The target was a macrophage migration inhibitory factor homolog from Pentapetalae.

Target sequence: MPCLNISTNVNLDAVDISSLHSDATAAVAALLRRPEAHVMVVLKGSVSITFGGSADPAAHAELMSVGGFSPDVNQRLSAAIAAILEAKLSVPKHRFILKFYDVKGSDCGWNGSTC

Starting nanobody, numbered sequentially rather than by an antibody scheme: QVQLVETGGGLVQAGGSLRLSCAASGRSISEYNIAWFRQAPGTEREFVALIDRDGDTDYADSVKGRFVISRDNDKNMAYLQMNSLKSEDTAIYYCGAFYAKFDSDSLSDPDVLYWGQGTQVTVSS

Predicted complex (target, then binder):
Amino acid sequence: MPCLNISTNVNLDAVDISSLHSDATAAVAALLRRPEAHVMVVLKGSVSITFGGSADPAAHAELMSVGGFSPDVNQRLSAAIAAILEAKLSVPKHRFILKFYDVKGSDCGWNGSTC
Amino acid sequence: QVQLVETGGGLVQAGGSLRLSCAASGRSISEYNIAWFRQAPGTEREFVALIDRDGDTDYADSVKGRFVISRDNDKNMAYLQMNSLKSEDTAIYYCGAFYAKFDSDSLSDPDVLYWGQGTQVTVSS
């Protein structure tokens, strides 16, 4: 059950958030080889962020999954998610940080149980 | 969601030409880079050509000089012009939409966000 949690200082009022959710879901599902129905995407806009002391457009994301990570997969996930955020939010790739959380199934709760 | 549908496949003699079309619906194709892949029986799906949102193109070595990828954002279409066809070009051809730009050696199935259903191309000698 992958979960991508995105926070950005960009105001989302004028953003097509539906297309962002769809594209992020498709990217995560394809690269982790999981059904889209099992992918969660959380998007939070207008969050206070500085990076290098600047409040210019930035984003921070956390991708949690029970397995599926590897150096190659993670590089491709980083590239795909960064490209989506740049296209949709105008966040430059060098102002985006993505953290990967490979969790045990027993540490992931879903459907009233663990994964 | 974007839906992609390929058309234009068929039977053609070696040395002939075909033009494949990729029709997008649900969202504008202008949002995406577009790639063509192909799959022959008993093989993995392989990269053929890409065109990015800016119109820059890249090709697999096996099709360079013979295939031309293009896009028409106003018609929500992408195209693959296939010339000087060879029997080894026989495959199911798929169009795919993606964001991250990779060179032809790096682009693979998991990089593609949305796939079409494919169209068969058969080259007879």

All structures, and the direction of every change in binding, came from computation and were not checked by experiment.

The first mutant carried Tyr114→Phe in the binder's CDR3. The tyrosine had hydrogen-bonded to the target's Asp23 and Ser22 backbone while resting against Ala26. The mutation was expected to reduce affinity sharply, so the starting design remained the incumbent, the best design so far. No reliable binding pose emerged. Because phenylalanine keeps the ring and lacks only the hydroxyl, that group's hydrogen bonds were probably what mattered.

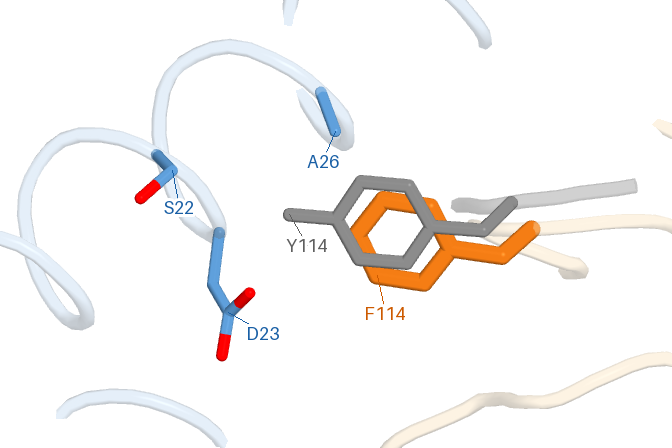
Tyr114→Phe near target Ser22, Asp23 and Ala26, with the old side chain in gray, the new one in orange and target residues in blue. These views use one predicted model apiece and draw its polar contacts as dashes; the description keeps to bonds found in a majority of the models.

Tyr114→Gln replaced the same hydrogen-bonding ring with a flexible amide. This was predicted to be very harmful, and the nanobody again could not be placed with confidence. Glutamine can form hydrogen bonds, but it presumably lacked the reach and rigidity to present them as tyrosine had.

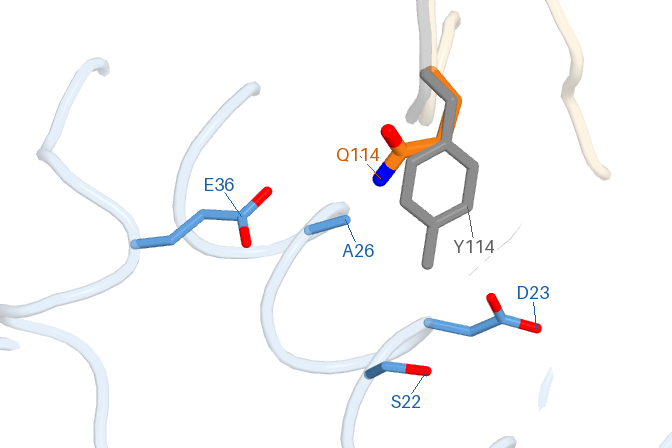
Tyr114→Gln with target Ser22, Asp23, Ala26 and Glu36.

Next door in CDR3, Leu113→Tyr altered a side chain that lay against target Asp23, Ala26 and Ala27. Affinity was expected to fall, and leucine stayed. With no trustworthy pose, the new contacts were unknown, though a large aromatic ring may have fitted poorly so close to the helix.

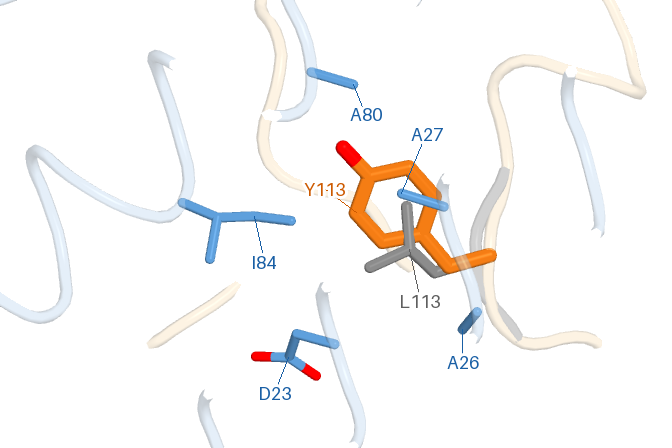
Leu113→Tyr among target Asp23, Ala26, Ala27, Ala80 and Ile84.

Ser106→Glu changed a CDR3 residue whose backbone hydrogen-bonded to target Arg76. The mutation was predicted to be helpful, and this mutant became the incumbent. Glutamate kept the backbone bond and added no contact, so the contacts did not explain the gain. Longer-range attraction between its negative charge and the arginine was one possibility.

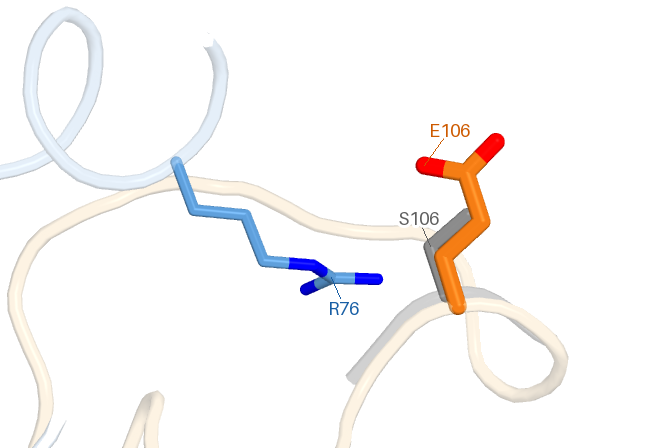
Ser106→Glu beside target Arg76.

Tyr99→Val shortened a CDR3 side chain that, in the incumbent, hydrogen-bonded to target Asp23 and pressed against Asp23, Ala83, Ile84 and Ala87. It was expected to enhance affinity and was carried forward. Valine touched only target Ala83 and Ile84, while binder Tyr114 gained a hydrogen bond to target Ser22. A compact hydrophobic group probably suited this nonpolar patch and let the loop settle, outweighing the contacts given up.

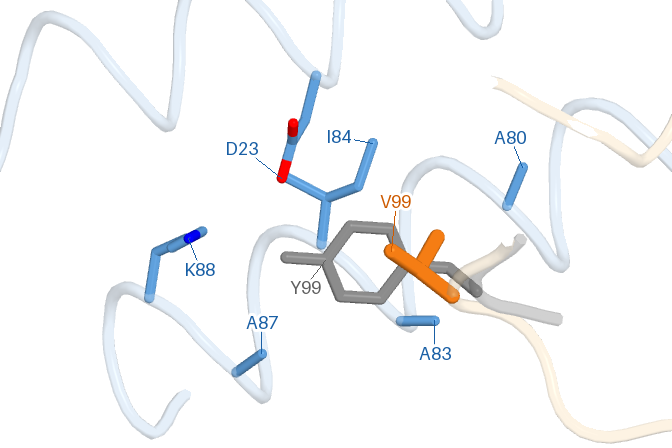
Tyr99→Val with target Asp23, Ala80, Ala83, Ile84, Ala87 and Lys88.

In CDR1, Tyr32→Val made the same exchange at a residue that both leaned on target Asp23 and hydrogen-bonded to it. Here it was predicted to be harmful and was not kept. Valine made no lasting contact with the target, and binder Glu31 no longer sat near the like charge of target Asp23. Any relief of that repulsion apparently failed to repay the loss of the tyrosine's interactions.

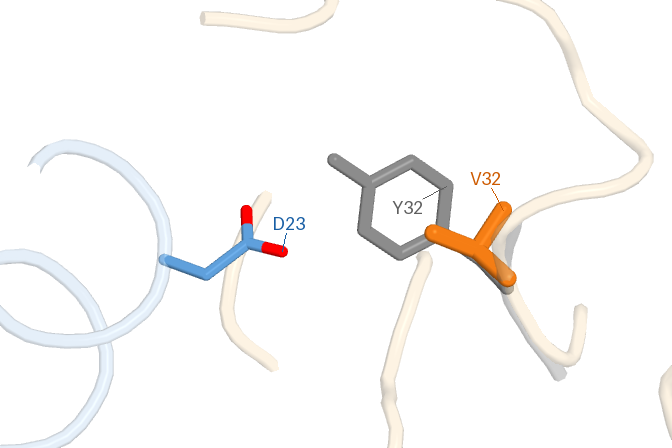
Tyr32→Val beside target Asp23.

Tyr114→Ser put a small hydroxyl-bearing residue in place of the ring that now hydrogen-bonded to target Ser22, its backbone and Asp23, and still covered Ala26. A large reduction in affinity was expected, and the incumbent stood. The mutant had no dependable pose. A hydroxyl alone seemed insufficient, probably because serine held it too close to the binder's backbone to reach the same partners.

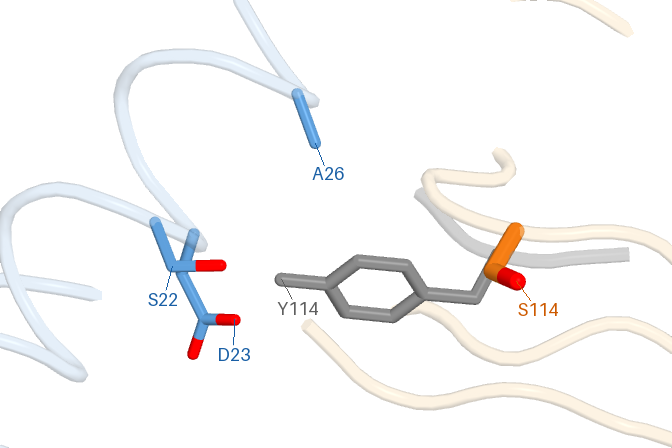
Tyr114→Ser with target Ser22, Asp23 and Ala26.

Arg27→Tyr removed a positive charge from CDR1. The arginine lay against target Ser19 in the incumbent, and in the starting design it had also formed a salt bridge with target Asp23. The mutation was predicted to be strongly harmful and was dropped. No convincing pose was found, which left the cause uncertain, but a long cationic side chain may have been needed near that acidic residue.

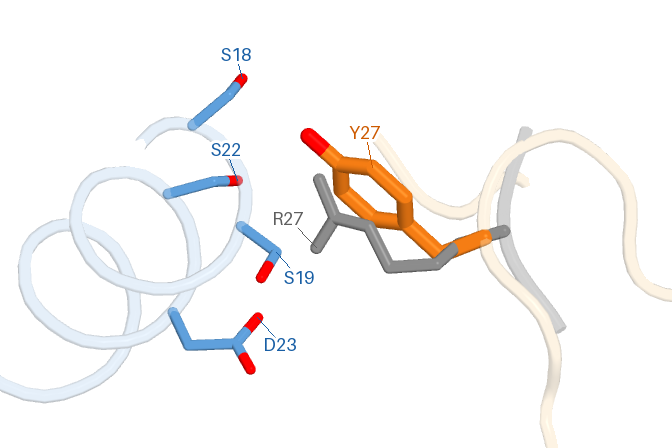
Arg27→Tyr, with the mutant laid onto the earlier design's pose, near target Ser18, Ser19, Ser22 and Asp23.

Ser108→Arg lengthened a CDR3 residue that had only grazed target Arg76. It was expected to enhance affinity greatly, and the mutant took over as incumbent. The new arginine formed a salt bridge with target Asp72 and lay along Arg76. This brought like charges together, but the ion pair and the added packing probably outweighed the repulsion. Arginines can stack against each other, especially when an acidic group is nearby.

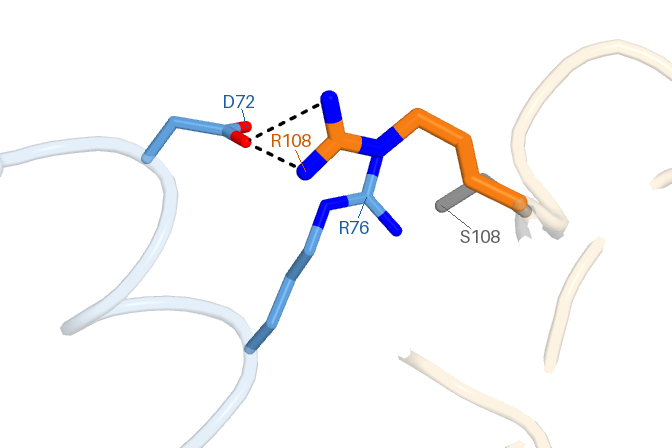
Ser108→Arg with target Asp72 and Arg76.

The double mutant Phe102→Tyr/Val112→Ile changed CDR3 residues at the fringe of the interface, where Phe102 brushed target Arg76 and Val112 brushed target Ala30. The pair was predicted to be helpful, and both mutations entered the incumbent. Tyr102 made glancing contact with target Arg76 and Ala79, and Ile112 remained only just in touch with Ala30. Such small differences gave no clear explanation, and neither mutation could be credited alone.

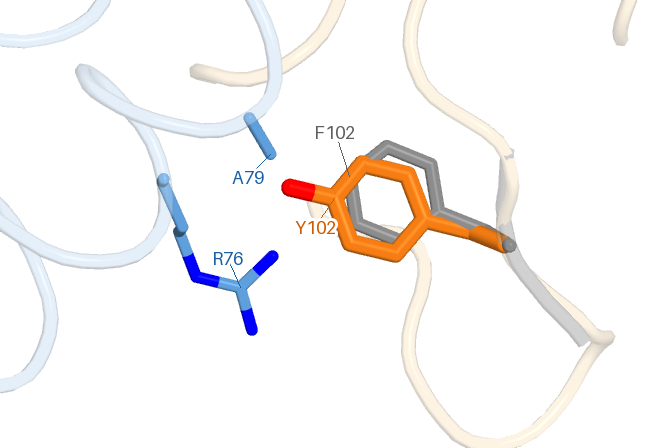
Phe102→Tyr near target Arg76 and Ala79.

Phe98→Tyr added a hydroxyl to a CDR3 residue that had no consistent contact with the target. It was predicted to be harmless but to bring no gain, so the incumbent kept phenylalanine. Tyrosine did not engage the target either, which probably accounted for the lack of effect.

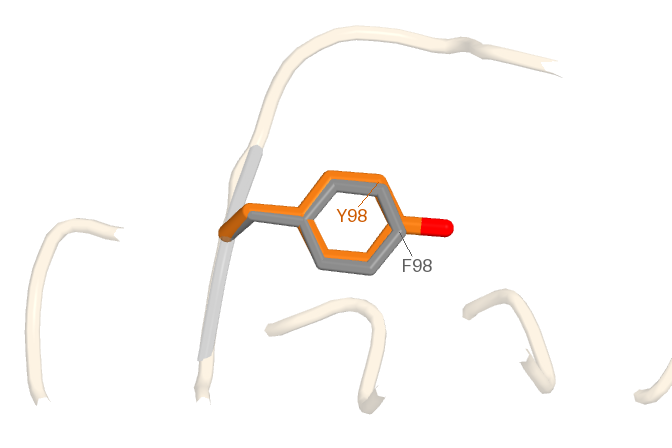
Phe98→Tyr, with no target residue close enough to be drawn.

Arg53→Tyr/Val99→Pro combined a CDR2 mutation with one in CDR3. Arg53 had scarcely reached target Ala87, whereas Val99 by now nestled against target Ala80, Ala83 and Ile84. Together the mutations were expected to reduce affinity, and neither was retained. Tyr53 had no stable target contact, and Pro99 kept Ala80 and Ile84 but lost Ala83. Proline may have covered the patch less well or constrained the loop, although this mutant could not separate the two effects.

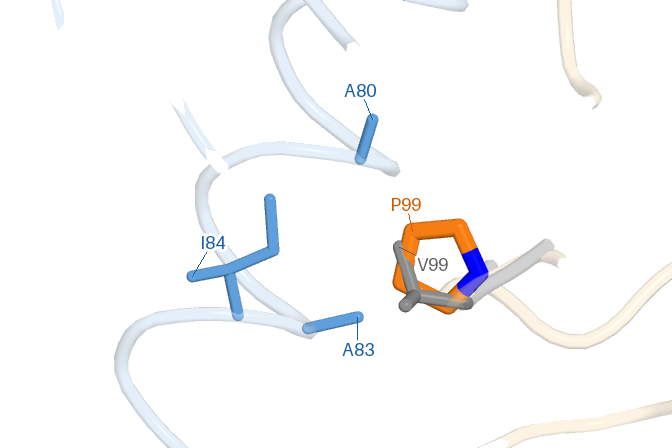
Val99→Pro with target Ala80, Ala83 and Ile84.

Arg53→Leu changed only the CDR2 residue, with its faint contact to target Ala87. Predicted affinity was essentially unchanged, and the incumbent was left as it was. Leucine made no persistent contact, so the arginine appeared dispensable. That cast suspicion on proline in the preceding mutant, without ruling out a cost specific to tyrosine at position 53.

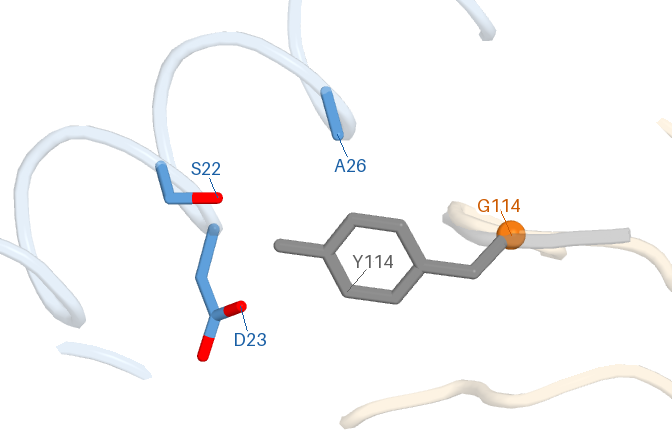
Arg53→Leu beside target Ala87.

Tyr114→Gly removed the side chain of a residue that, in this incumbent, hydrogen-bonded to the target's backbone at Ser22 and Asp23, bonded to the Asp23 side chain and rested on Ala26. The mutation was predicted to be severely harmful and was discarded. Glycine held no steady contact, and binder Arg27 lost its salt bridge to target Asp23 while binder Leu113 lost its packing there. The tyrosine therefore seemed to hold its neighbours in place as well as making contacts of its own.

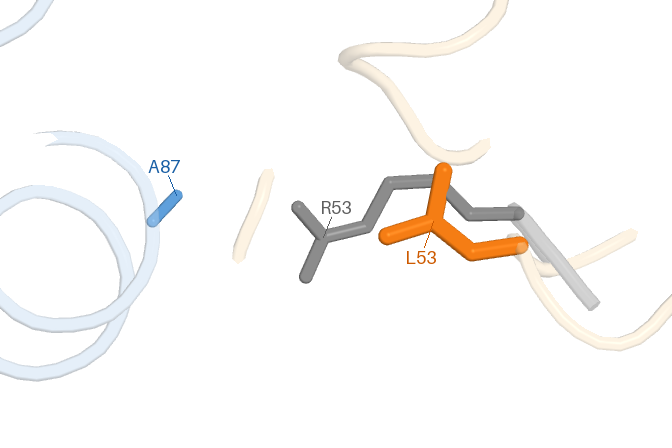
Tyr114→Gly with target Ser22, Asp23 and Ala26.

Asp111→Glu added a methylene to the CDR3 residue that sat against target Arg76 and formed a salt bridge with it. Although the charge was conserved, the mutation was expected to reduce affinity steeply, and aspartate stayed. Glutamate lay against target Leu31 instead. Binder Glu106 also lost its backbone bond to target Arg76, binder Arg108 no longer had its charge near that arginine, and binder Val99 lost contact with target Ala80. The shorter acid probably set a spacing on which much of the loop depended.

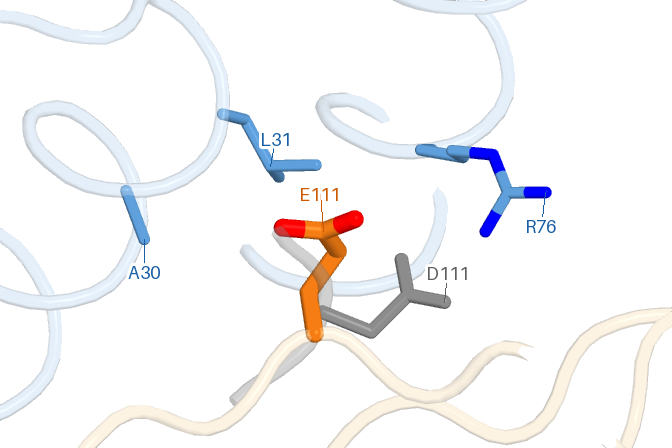
Asp111→Glu with target Ala30, Leu31 and Arg76.

Glu31→Arg reversed the charge of a CDR1 residue that formed a salt bridge with target Lys88 while lying near the negatively charged target Asp23. The reversal was predicted to be harmful and was not adopted. Arginine placed a positive charge near Lys88, turning attraction into repulsion. That likely cost more than was saved by removing an acid from the vicinity of Asp23.

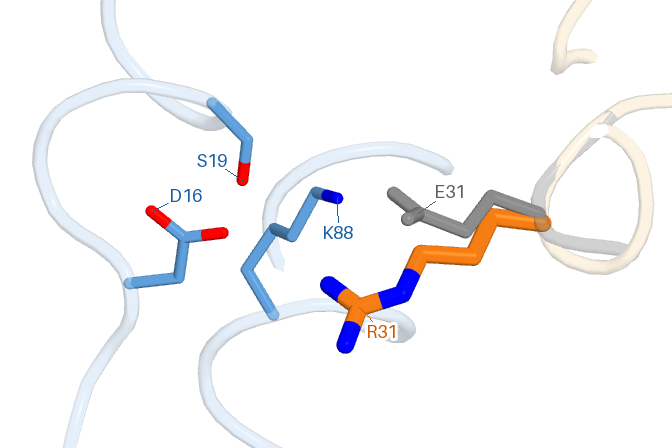
Glu31→Arg with target Asp16, Ser19 and Lys88.

Arg27→His replaced the CDR1 arginine, which in this incumbent touched target Ser19, formed a salt bridge with Asp23 and lay near the like charge of Lys88. A large loss of affinity was expected, and arginine was retained. Histidine kept the Ser19 contact but not the salt bridge. Being shorter and mostly uncharged at neutral pH, it probably could not replace the ion pair, a reading that also fitted the earlier tyrosine mutant at this position.

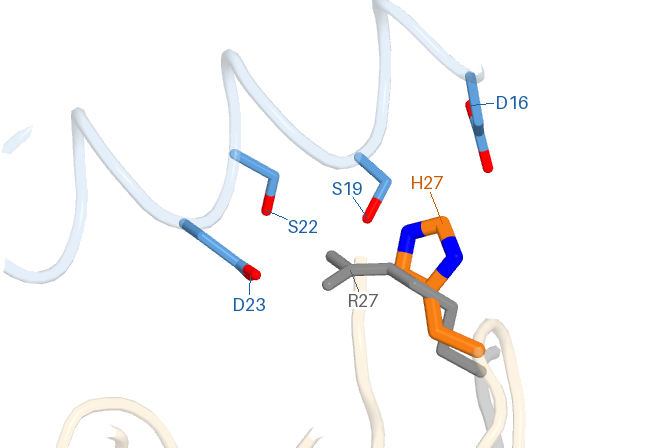
Arg27→His with target Asp16, Ser19, Ser22 and Asp23.

The best design overall carried Tyr99→Val/Phe102→Tyr/Ser106→Glu/Ser108→Arg/Val112→Ile, all in CDR3. Together these mutations were expected to enhance affinity greatly over the starting nanobody, and the interface was modelled with confidence.

Final sequence: QVQLVETGGGLVQAGGSLRLSCAASGRSISEYNIAWFRQAPGTEREFVALIDRDGDTDYADSVKGRFVISRDNDKNMAYLQMNSLKSEDTAIYYCGAFVAKYDSDELRDPDILYWGQGTQVTVSS

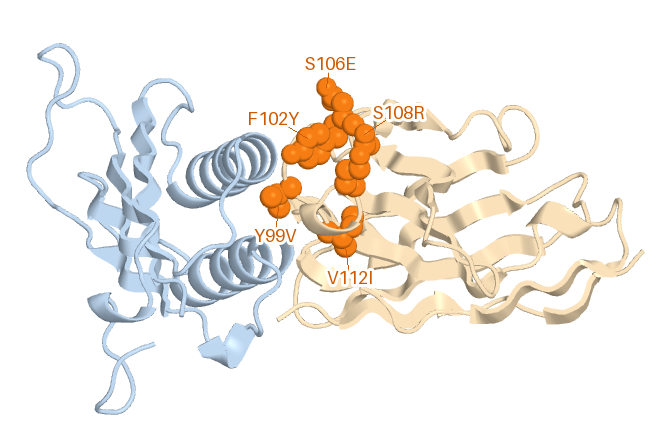
The whole final complex, with the target in pale blue, the binder in pale orange and the side chains that differ from the start as orange spheres.

Taken together, the predictions favored a binder that gripped target Asp23 and Arg76 and covered the nearby nonpolar helix surfaces. Around Asp23, they favored tyrosine at binder position 114, apparently for both its hydroxyl and its reach, along with a salt-bridging arginine at 27 and a hydrogen-bonding tyrosine at 32. Glutamate at binder position 31 complemented target Lys88. The helix surfaces suited modest aliphatic side chains, with binder Leu113 against target Ala26 and Ala27, and binder Val99 against target Ala80, Ala83 and Ile84. Binder Ala100 and Pro110 added packing but were never varied.

Around target Arg76, the predictions favored aspartate at binder position 111, glutamate at 106 and arginine at 108. That arginine still lay against Arg76 in the final model, although its salt bridge to target Asp72 was no longer seen. Binder Tyr102 and Ile112 were supported only as a pair, and the single mutations at 53 and 98 made little difference. The changes to avoid, by these predictions, were replacing the binder's Tyr114 or Arg27, shrinking Tyr32 to valine, lengthening Asp111, reversing the charge at 31, and placing a bulky tyrosine at 99 or 113, with proline at 99 also suspect.